# Designing a nanobody against an archaeal AraC effector-binding domain

The target is an AraC effector-binding domain-containing protein from Archaea.

Target sequence: MMSDKIKVRLKKLDTMRTAFFHSLSNTPEEDAWNRAESWAKEKGLLHMDSSIRIFGRNIYPTENPEPHGYGIYITIPPNTEVESEVPVRSVPGGLYAVAKCNGLEEMSIIWPGLWKWVENSEYQYIGETKGEYGFELGFEEYINWYSTIVDKSESKMLFDLMLQLKEE

Starting nanobody, numbered sequentially: QVQLQESGGGLVQAGGSLRLSCAASGYISGIILMAWYRQAPGKEREFVAAIPFLRNTEYADSVKGRFTISRDNAKNTVYLQMNSLKPEDTAVYYCAAFGFGGRPFDAYWGQGTQVTVSS

Backbone model:
């Protein structure tokens, strides 16, 4: 039941080194994921015991075309070689405001609620807003990526939605 | 649905100033970023300035120090104060509003307002 106000947690993240895959297309989430999945599969990273974490974020275009873009970030394990043509980006460490999002259908409720919670707090959002391909705001971590995307035993994706906060 | 209406464009001499307005109406809950873009003839649309509702304004390098973006939340209106205008600033200026969510993605654009800077 969605009768409660959204619940926001404060979490401290370590800086994470990630492989980055993006698309600016009519279906940018699917297209970016297909590129990321191909790479991660070739690296043997798509298994039940994998320690990888997977993040995504919207890219709001800075040029004429609509639709928007999407980027996928996959953490790189210490012993994984990364080809020179694969972009490496950091997910910055530090303090984050985090809200659980149960499935894609909740995105339009949870994201605005998280933004409003930060706005009404004494915290300041400090995440980078202008990227190489457009504006990028917040992160969404794919929590159950293995069971939803790889083995497909579950249909509902669970996310942590995250906004970086200035530490005092 | 969000509707955006730009105003304040016009003809101005180099070194002059203009103030553009973008009034938002309709269902604006979930809008997290408002921005100005511009498009000169024969060129691609380019970013000018953004004001996320959480305070970190952003500017293109070509306009830093000359343009200021601001917001009046009571009027649901975003402004672009343009000072020290140059002929290179001549373009159609578009207001844009973006919602969080990724899926579906929510983006709204105004019809644009012409700014012409004469030398």
């Amino acid at each position: 039941m969605m009768s409660d106000k959204i619940k926001v947690r404060l979490k401290k993240l370590d800086t994470m080194r990630t492989a980055f895959f993006h698309s600016l297309s009519n279906t940018p989430e699917e297209d970016a994921w297909n590129r990321a999945e191909s790479w991660a599969k070739e690296k043997g990273l798509l298994h039940m015991d994998s320690s990888i974490r997977i993040f995504g974020r919207n890219i709001y275009p800075t040029e004429n075309p609509e639709p928007h873009g999407y980027g996928i970030y996959i953490t790189i394990p210490p012993n994984t070689e990364v080809e020179s043509e694969v972009p490496v980006r950091s997910v910055p460490g530090g303090l984050y405001a985090v809200a659980k999002c149960n499935g894609l259908e909740e995105m339009s409720i949870i994201w605005p609620g998280l933004w409003k919670w930060v706005e009404n707090s004494e915290y300041q959002y400090i995440g980078e807003t202008k990227g190489e391909y457009g504006f990028e705001l917040g992160f969404e971590e794919y929590i159950n990526w293995y069971s939803t995307i790889v083995d497909k035993s579950e249909s509902k994706m669970l996310f942590d939605l995250m906004l970086q906060l200035k530490e005092e | 649905q969000v509707q955006l209406q730009e105003s304040g464009g016009g003809l101005v001499q180099a070194g002059g100033s203009l103030r553009l307005s973008c009034a938002a109406s309709g269902y604006i809950s979930g809008i997290i970023l408002m921005a100005w873009y511009r498009q000169a003839p024969g060129k691609e649309r380019e970013f000018v300035a953004a004001i996320p509702f959480l305070r970190n304004t952003e500017y293109a390098d070509s306009v830093k120090g000359r343009f200021t973006i601001s917001r009046d939340n009571a009027k649901n209106t975003v402004y672009l104060q343009m000072n020290s205008l140059k002929p290179e600033d001549t373009a159609v200026y578009y207001c844009a509003a973006f919602g969080f969510g990724g899926r579906p993605f929510d983006a709204y654009w105004g019809q644009g307002t012409q700014v012409t800077v004469s030398s």

All structures, and every verdict on whether a change helps binding, are computed rather than measured.

## Mutant 1

Changing the binder's Ile32 to Pro and Leu33 to Gly may render it less potent, the prediction suggests. Both original CDR1 residues touch target Leu137, with Ile32 also meeting target Trp115 and Leu33 target Phe135. The mutant cannot be placed reliably. Lost hydrophobic surface or an altered backbone could be responsible, and the start remains the running best.

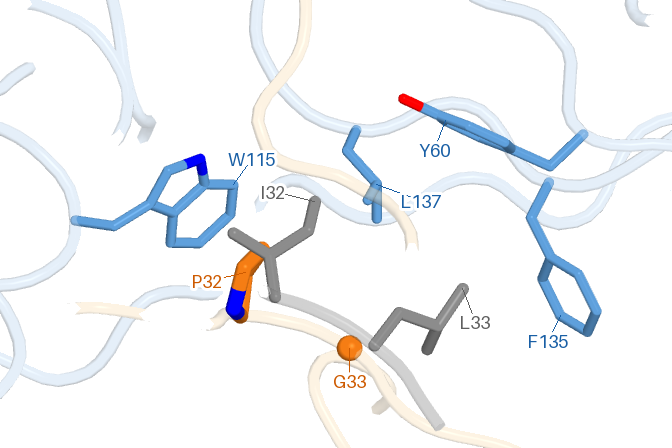
Ile32 to Pro and Leu33 to Gly, with old side chains gray, new ones orange, and target Trp115, Phe135 and Leu137 blue. Only one of the repeated predictions is pictured each time, with dashes for its possible hydrogen bonds; the text follows the consensus of the predictions, so the two can differ.

## Mutant 2

Note that Phe53 to Lys, Asn56 to Met and Gly101 to Tyr together are expected to leave affinity about unchanged. In CDR2, Lys53 keeps target Trp115 and forms a salt bridge with target Glu119, while Met56 stays peripheral. In CDR3, Tyr101 reaches target Met107 and Ser108. Binder Ala50 loses target Phe135, perhaps offsetting these gains. The changes are dropped.

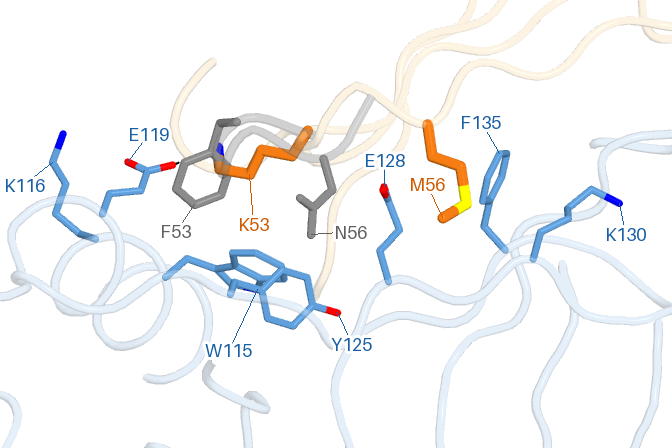
Phe53 to Lys and Asn56 to Met, with target Trp115, Glu119 and Phe135.

## Mutant 3

Once Ile32 to Ala is made, the predicted interaction is roughly preserved. Isoleucine rests against target Trp115 and Leu137, whereas alanine only grazes them, so this packing seems dispensable here. Ile32 stays.

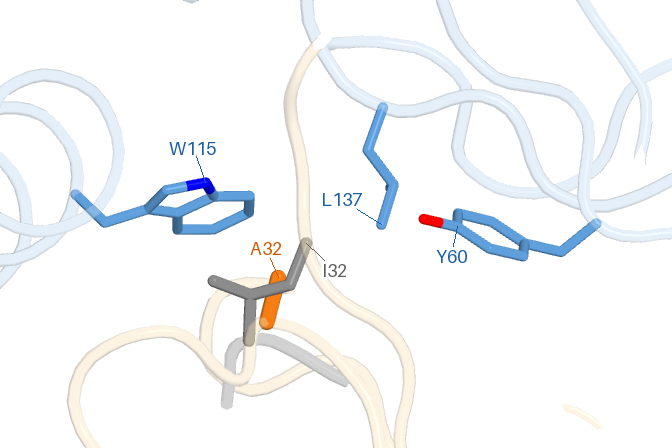
Ile32 to Ala, with target Tyr60, Trp115 and Leu137.

## Mutant 4

In this model, Leu54 to Val and Glu58 to Asn render the binder about as sticky as before. Val54 retains target Trp115 and Tyr125 but misses Val118 and Glu119. Asn58 keeps target Phe135 but loses the hydrogen bond to target Thr129. Elsewhere, binder Phe98 gains target Pro65. CDR2 apparently tolerates this trimming, but neither change is kept.

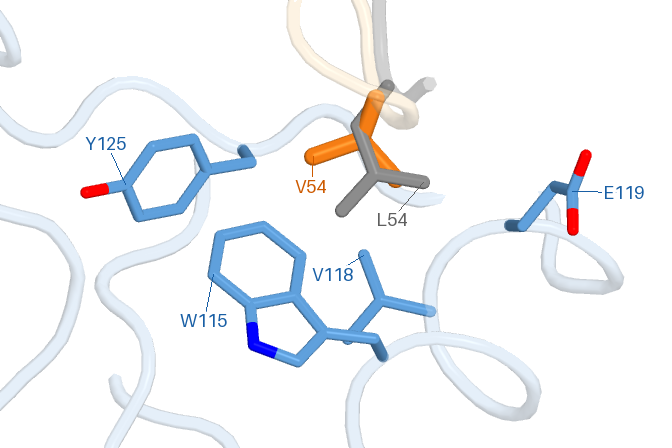
Leu54 to Val, with target Trp115, Val118, Glu119 and Tyr125.

## Mutant 5

Engineered into the running best, Gly30 to Leu, Leu33 to Val and Leu54 to Met roughly preserve predicted binding. Leu30 settles against target Pro112, Val33 keeps target Phe135 without Leu137, and Met54 keeps only target Trp115 and Tyr125. Packing gains and losses may cancel, and the starting design stands.

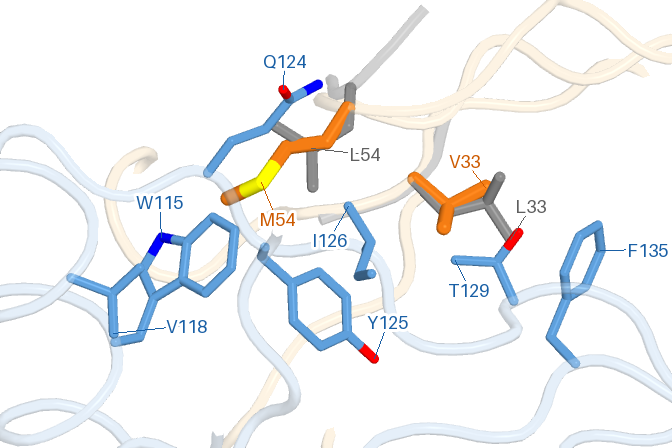
Leu54 to Met and Leu33 to Val, with target Trp115, Tyr125 and Phe135 and the old binder overlaid on the new pose.

## Mutant 6

Phe105 to Leu may render the binder more potent, according to the prediction. Either CDR3 side chain lies against target Tyr60 and His68, but the binder shifts. Its Tyr27, Leu33 and Pro52 gain target Pro112, Tyr60 and Glu128, respectively, while some other packing disappears. The smaller, still hydrophobic leucine may allow better seating. This becomes the running best.

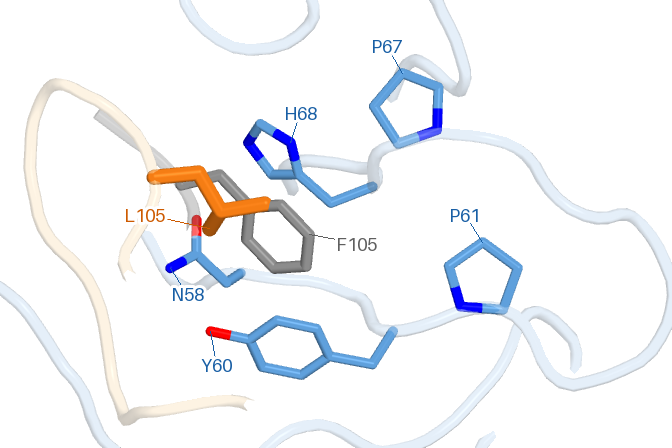
Phe105 to Leu, with target Asn58, Tyr60 and His68.

## Mutant 7

Pro52 to Arg is expected to weaken the complex greatly. This CDR2 proline sits against target Glu128 and Phe135, and with arginine no dependable pose emerges. Although a glutamate is nearby, the long, charged side chain may fit poorly beside the aromatic ring. Pro52 stays.

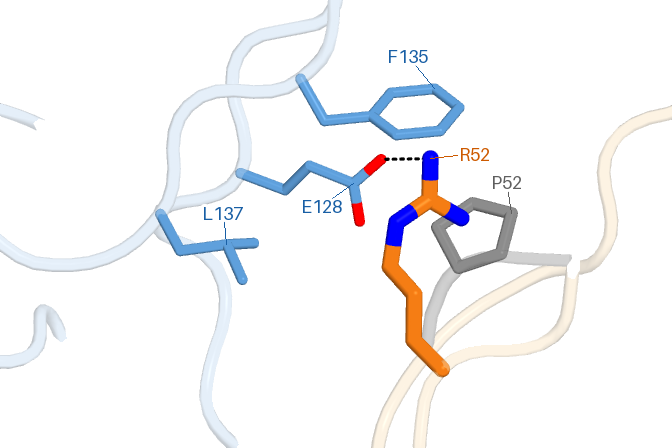
Pro52 to Arg, with target Glu128, Phe135 and Leu137.

## Mutant 8

Once Leu105 to Asn is made, the modelled interaction is undermined. Asparagine hydrogen-bonds to the backbone of target Ile59 and Gly69 and keeps target His68, but gives up the target's Tyr60. The binder moves, and its Tyr27 and Pro52 lose their packing. The new bonds probably do not repay the lost hydrophobic contact, and Leu105 stays.

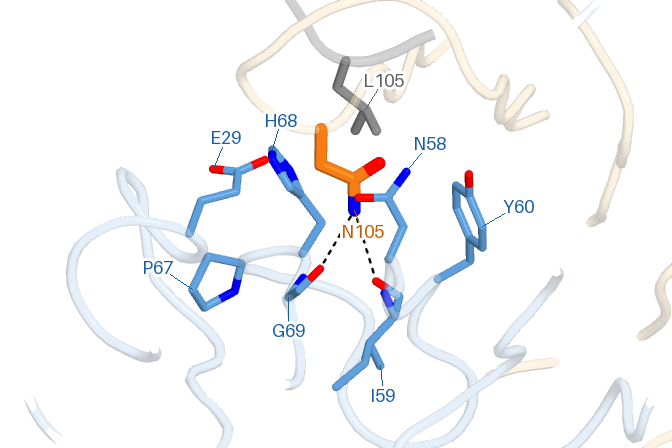
Leu105 to Asn, with target Ile59, Tyr60, His68 and Gly69.

## Mutant 9

Leu105 to Glu renders the binder less sticky in the prediction. Where leucine meets target Tyr60 and His68, glutamate yields no trustworthy placement. Burying a charge against these rings is likely costly, so this too points to a nonpolar preference. The change is discarded.

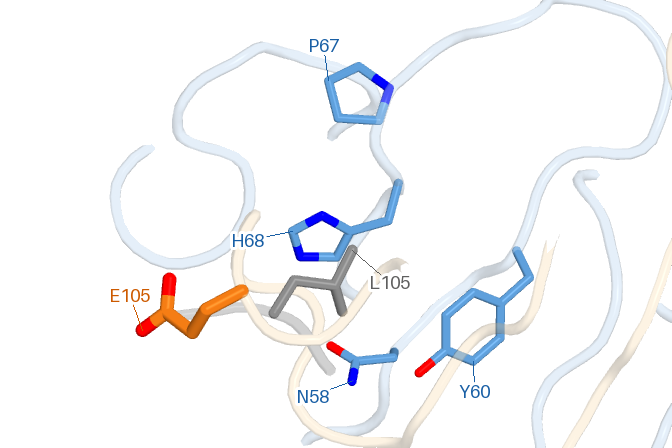
Leu105 to Glu, overlaid on the earlier pose, with target Tyr60 and His68.

## Mutant 10

Engineered into the running best, Leu54 to Pro and Pro104 to Ser tighten predicted binding. Binder position 54 trades target Ile126 and Glu128 for Glu119. Where Pro104 has no stable partner, Ser104 hydrogen-bonds to target Glu29 and touches target His68.

In the shifted pose, the backbones of binder Ile32 and Pro52 both hydrogen-bond to target Trp115. Proline restricts the backbone, so adding one to CDR2 and removing one from CDR3 may reshape both loops. Their contributions cannot be separated, and both changes are carried forward.

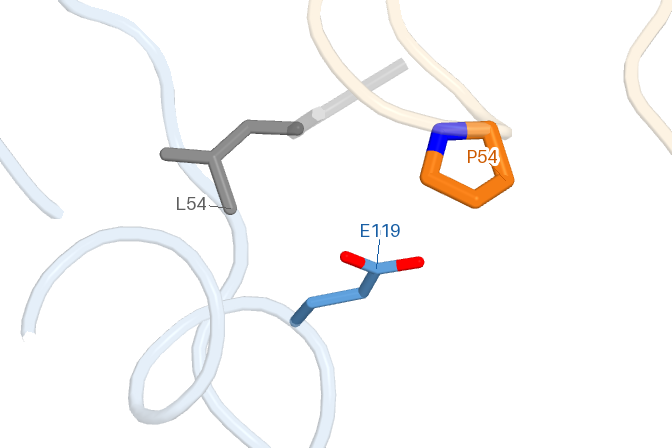
Leu54 to Pro, with target Glu119 and the old binder overlaid on the new pose.

## Mutant 11

Pro52 to Leu with Glu58 to Gln is predicted to render the binder far less potent. Leu52 meets target Trp115 and Tyr125, and Gln58 adds target Lys130 to Phe135. However, both backbone hydrogen bonds to target Trp115 vanish, and binder Pro54 leaves target Glu119. These losses may outweigh the new packing. The pair is rejected.

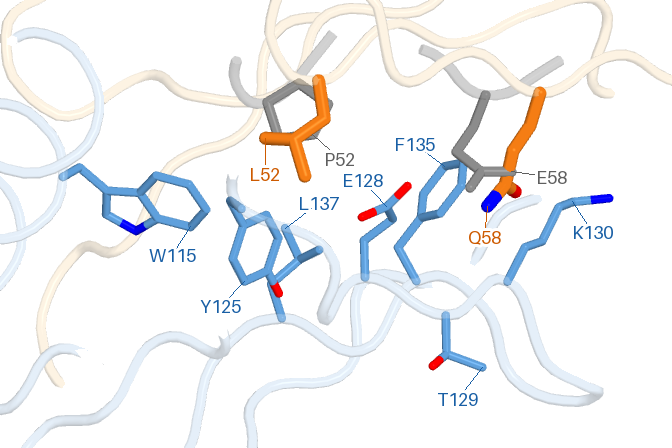
Pro52 to Leu and Glu58 to Gln, with target Trp115, Tyr125, Lys130 and Phe135.

## Mutant 12

Note that Ser29 to Pro, Phe53 to His and Leu105 to Asp are expected to weaken the complex. Pro29 gains packing against target Pro112, but His53 keeps only target Tyr125, losing Trp115, Val118 and Glu119. Asp105 merely brushes target Tyr60 as the pose shifts. This fits the earlier polar changes at position 105, although aspartate alone cannot be blamed. None is retained.

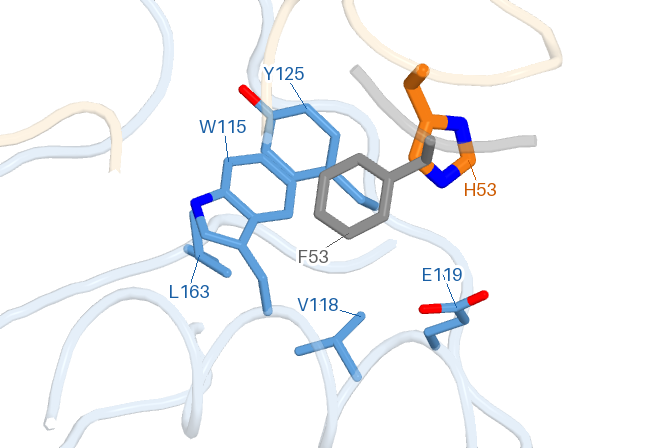
Phe53 to His, with target Trp115, Val118, Glu119 and Tyr125.

## Mutant 13

Once Phe53 to Ile is made, the computed interaction is weakened. Isoleucine retains target Trp115 and Glu119 but not Val118 or Tyr125, and the backbone bonds to Trp115 disappear. The broad ring seems to suit this pose, though the starting design tolerates lysine here alongside other changes. Phe53 stays.

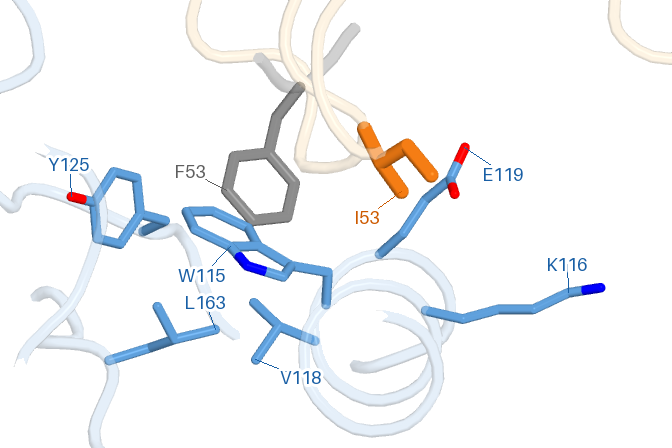
Phe53 to Ile, with target Trp115, Val118, Glu119 and Tyr125.

## Mutant 14

In the prediction, Ala50 to His, Pro52 to Ala and Asn56 to Arg render the binder far less sticky. Beforehand, Ala50 touches target Phe135, Pro52 bonds to target Trp115, and Asn56 bonds to the backbone of target Tyr125. Afterward the binder has no reliable position, so crowding by the larger side chains is only a guess. All three are dropped.

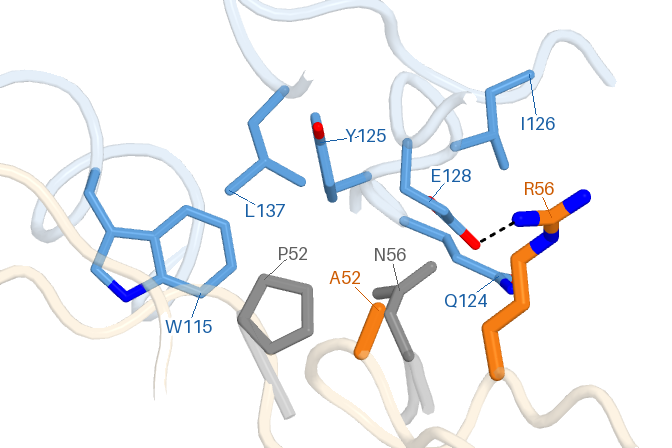
Asn56 to Arg and Pro52 to Ala, with target Trp115, Tyr125 and Glu128.

## Mutant 15

Engineered into the running best, Gly30 to Glu, Arg55 to His and Gly101 to Tyr loosen predicted binding. These positions make little contact before or after, so their own contacts do not explain the result. The backbone bonds to target Trp115 are lost, perhaps because replacing glycines alters the loops. The running best stands.

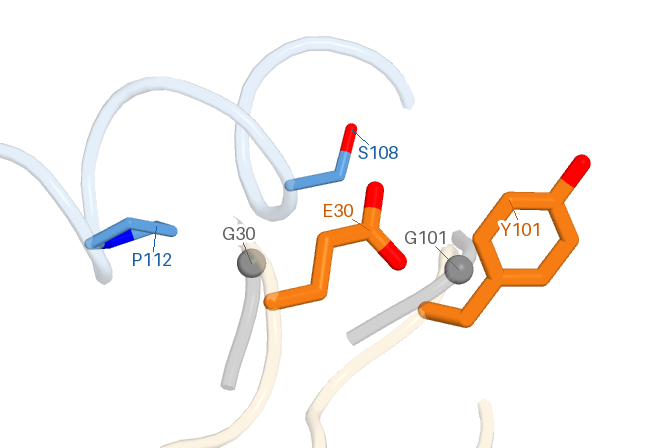
Gly101 to Tyr and Gly30 to Glu, with target Ser108 and Pro112.

## Mutant 16

Ser29 to Tyr, Gly30 to Ile and Phe100 to Val may lower the binder's potency, as modelled. Tyr29 only skims target Pro112, while Ile30 rests against it. Val100 keeps target Trp111 and exchanges target Ser108 for Trp115. The shifted binder gains hydrogen bonds to target Tyr60 and Thr62 but loses those to Trp115. No single cause stands out, and the changes are dropped.

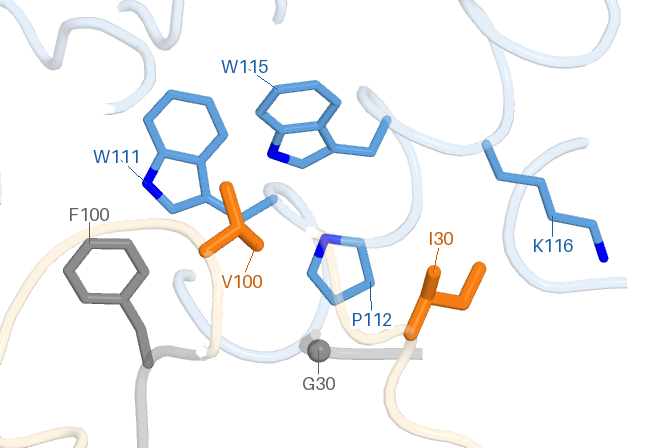
Phe100 to Val and Gly30 to Ile, with target Trp111, Pro112 and Trp115 and the old binder overlaid on the new pose.

## Mutant 17

Pro52 to Leu, Phe98 to Arg and Ala107 to Leu are expected to strengthen the complex greatly. Leu52 exchanges the backbone bond to target Trp115 for packing against target Glu128 and Phe135. Where Phe98 simply touches target Pro65, Arg98 hydrogen-bonds to its backbone and lies against target Tyr60. Leu107 reaches target Pro65 and Glu66, whereas alanine has no lasting contact.

The pose shifts, and the improvement comes despite losing both backbone bonds to target Trp115. Leu52 also appears in the much poorer mutant 11, so its value probably depends on its companions. All three changes are kept, with none credited alone.

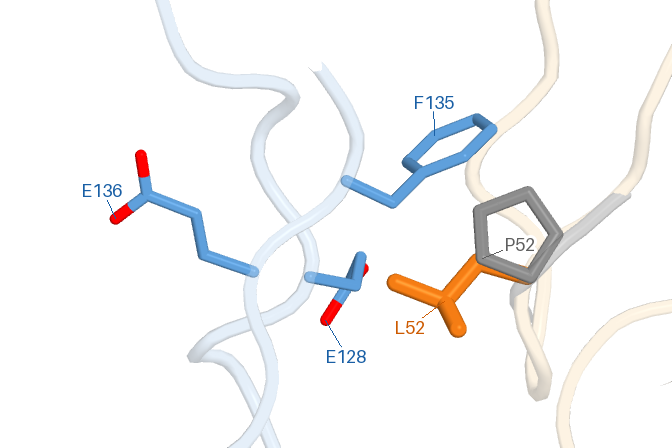
Pro52 to Leu, with target Glu128, Phe135 and Glu136 and the old binder overlaid on the new pose.

## What the target wants

Mutant 17 is the overall best, predicted to bind far better than the start. It carries Pro52 to Leu, Leu54 to Pro, Phe98 to Arg, Pro104 to Ser, Phe105 to Leu and Ala107 to Leu.

Final sequence: QVQLQESGGGLVQAGGSLRLSCAASGYISGIILMAWYRQAPGKEREFVAAILFPRNTEYADSVKGRFTISRDNAKNTVYLQMNSLKPEDTAVYYCAARGFGGRSLDLYWGQGTQVTVSS

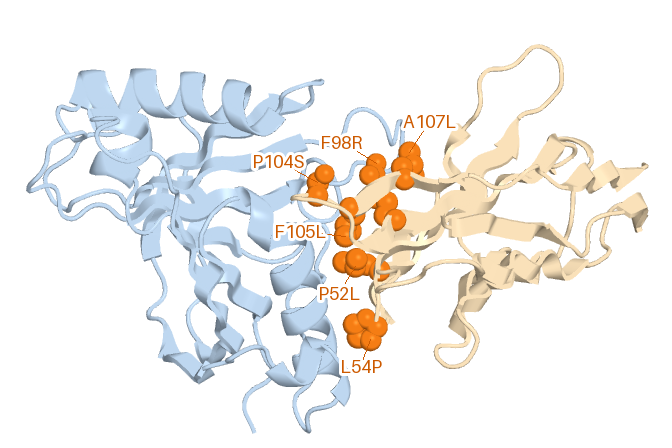
The final complex, with the target pale blue, the binder pale orange and changed side chains as orange spheres.

The predictions favor hydrophobic cover for the target's aromatic residues. Binder Ile32, Phe53 and Phe100 gather on target Trp115, while binder Leu33, Ala50 and Leu52 meet target Phe135. The clearest single preference is leucine at binder position 105, against target Tyr60. Alongside Leu52, the predictions also favor a long hydrogen-bond donor at 98 and an aliphatic side chain at 107, both engaging target Pro65. Pro54 and Ser104 are favored as a pair.

Polar contacts complete the modelled interface. Binder Asn56 bonds to the backbone of target Glu128, and binder Glu58 and Arg103 form salt bridges with target Lys130 and Glu140, respectively, although no mutant tests Arg103.

The predictions argue against polar or acidic residues at binder position 105, arginine at 52, isoleucine at 53, and proline with glycine at 32 and 33. Added contacts alone are a poor guide, because a change can reseat the whole nanobody and cost contacts elsewhere.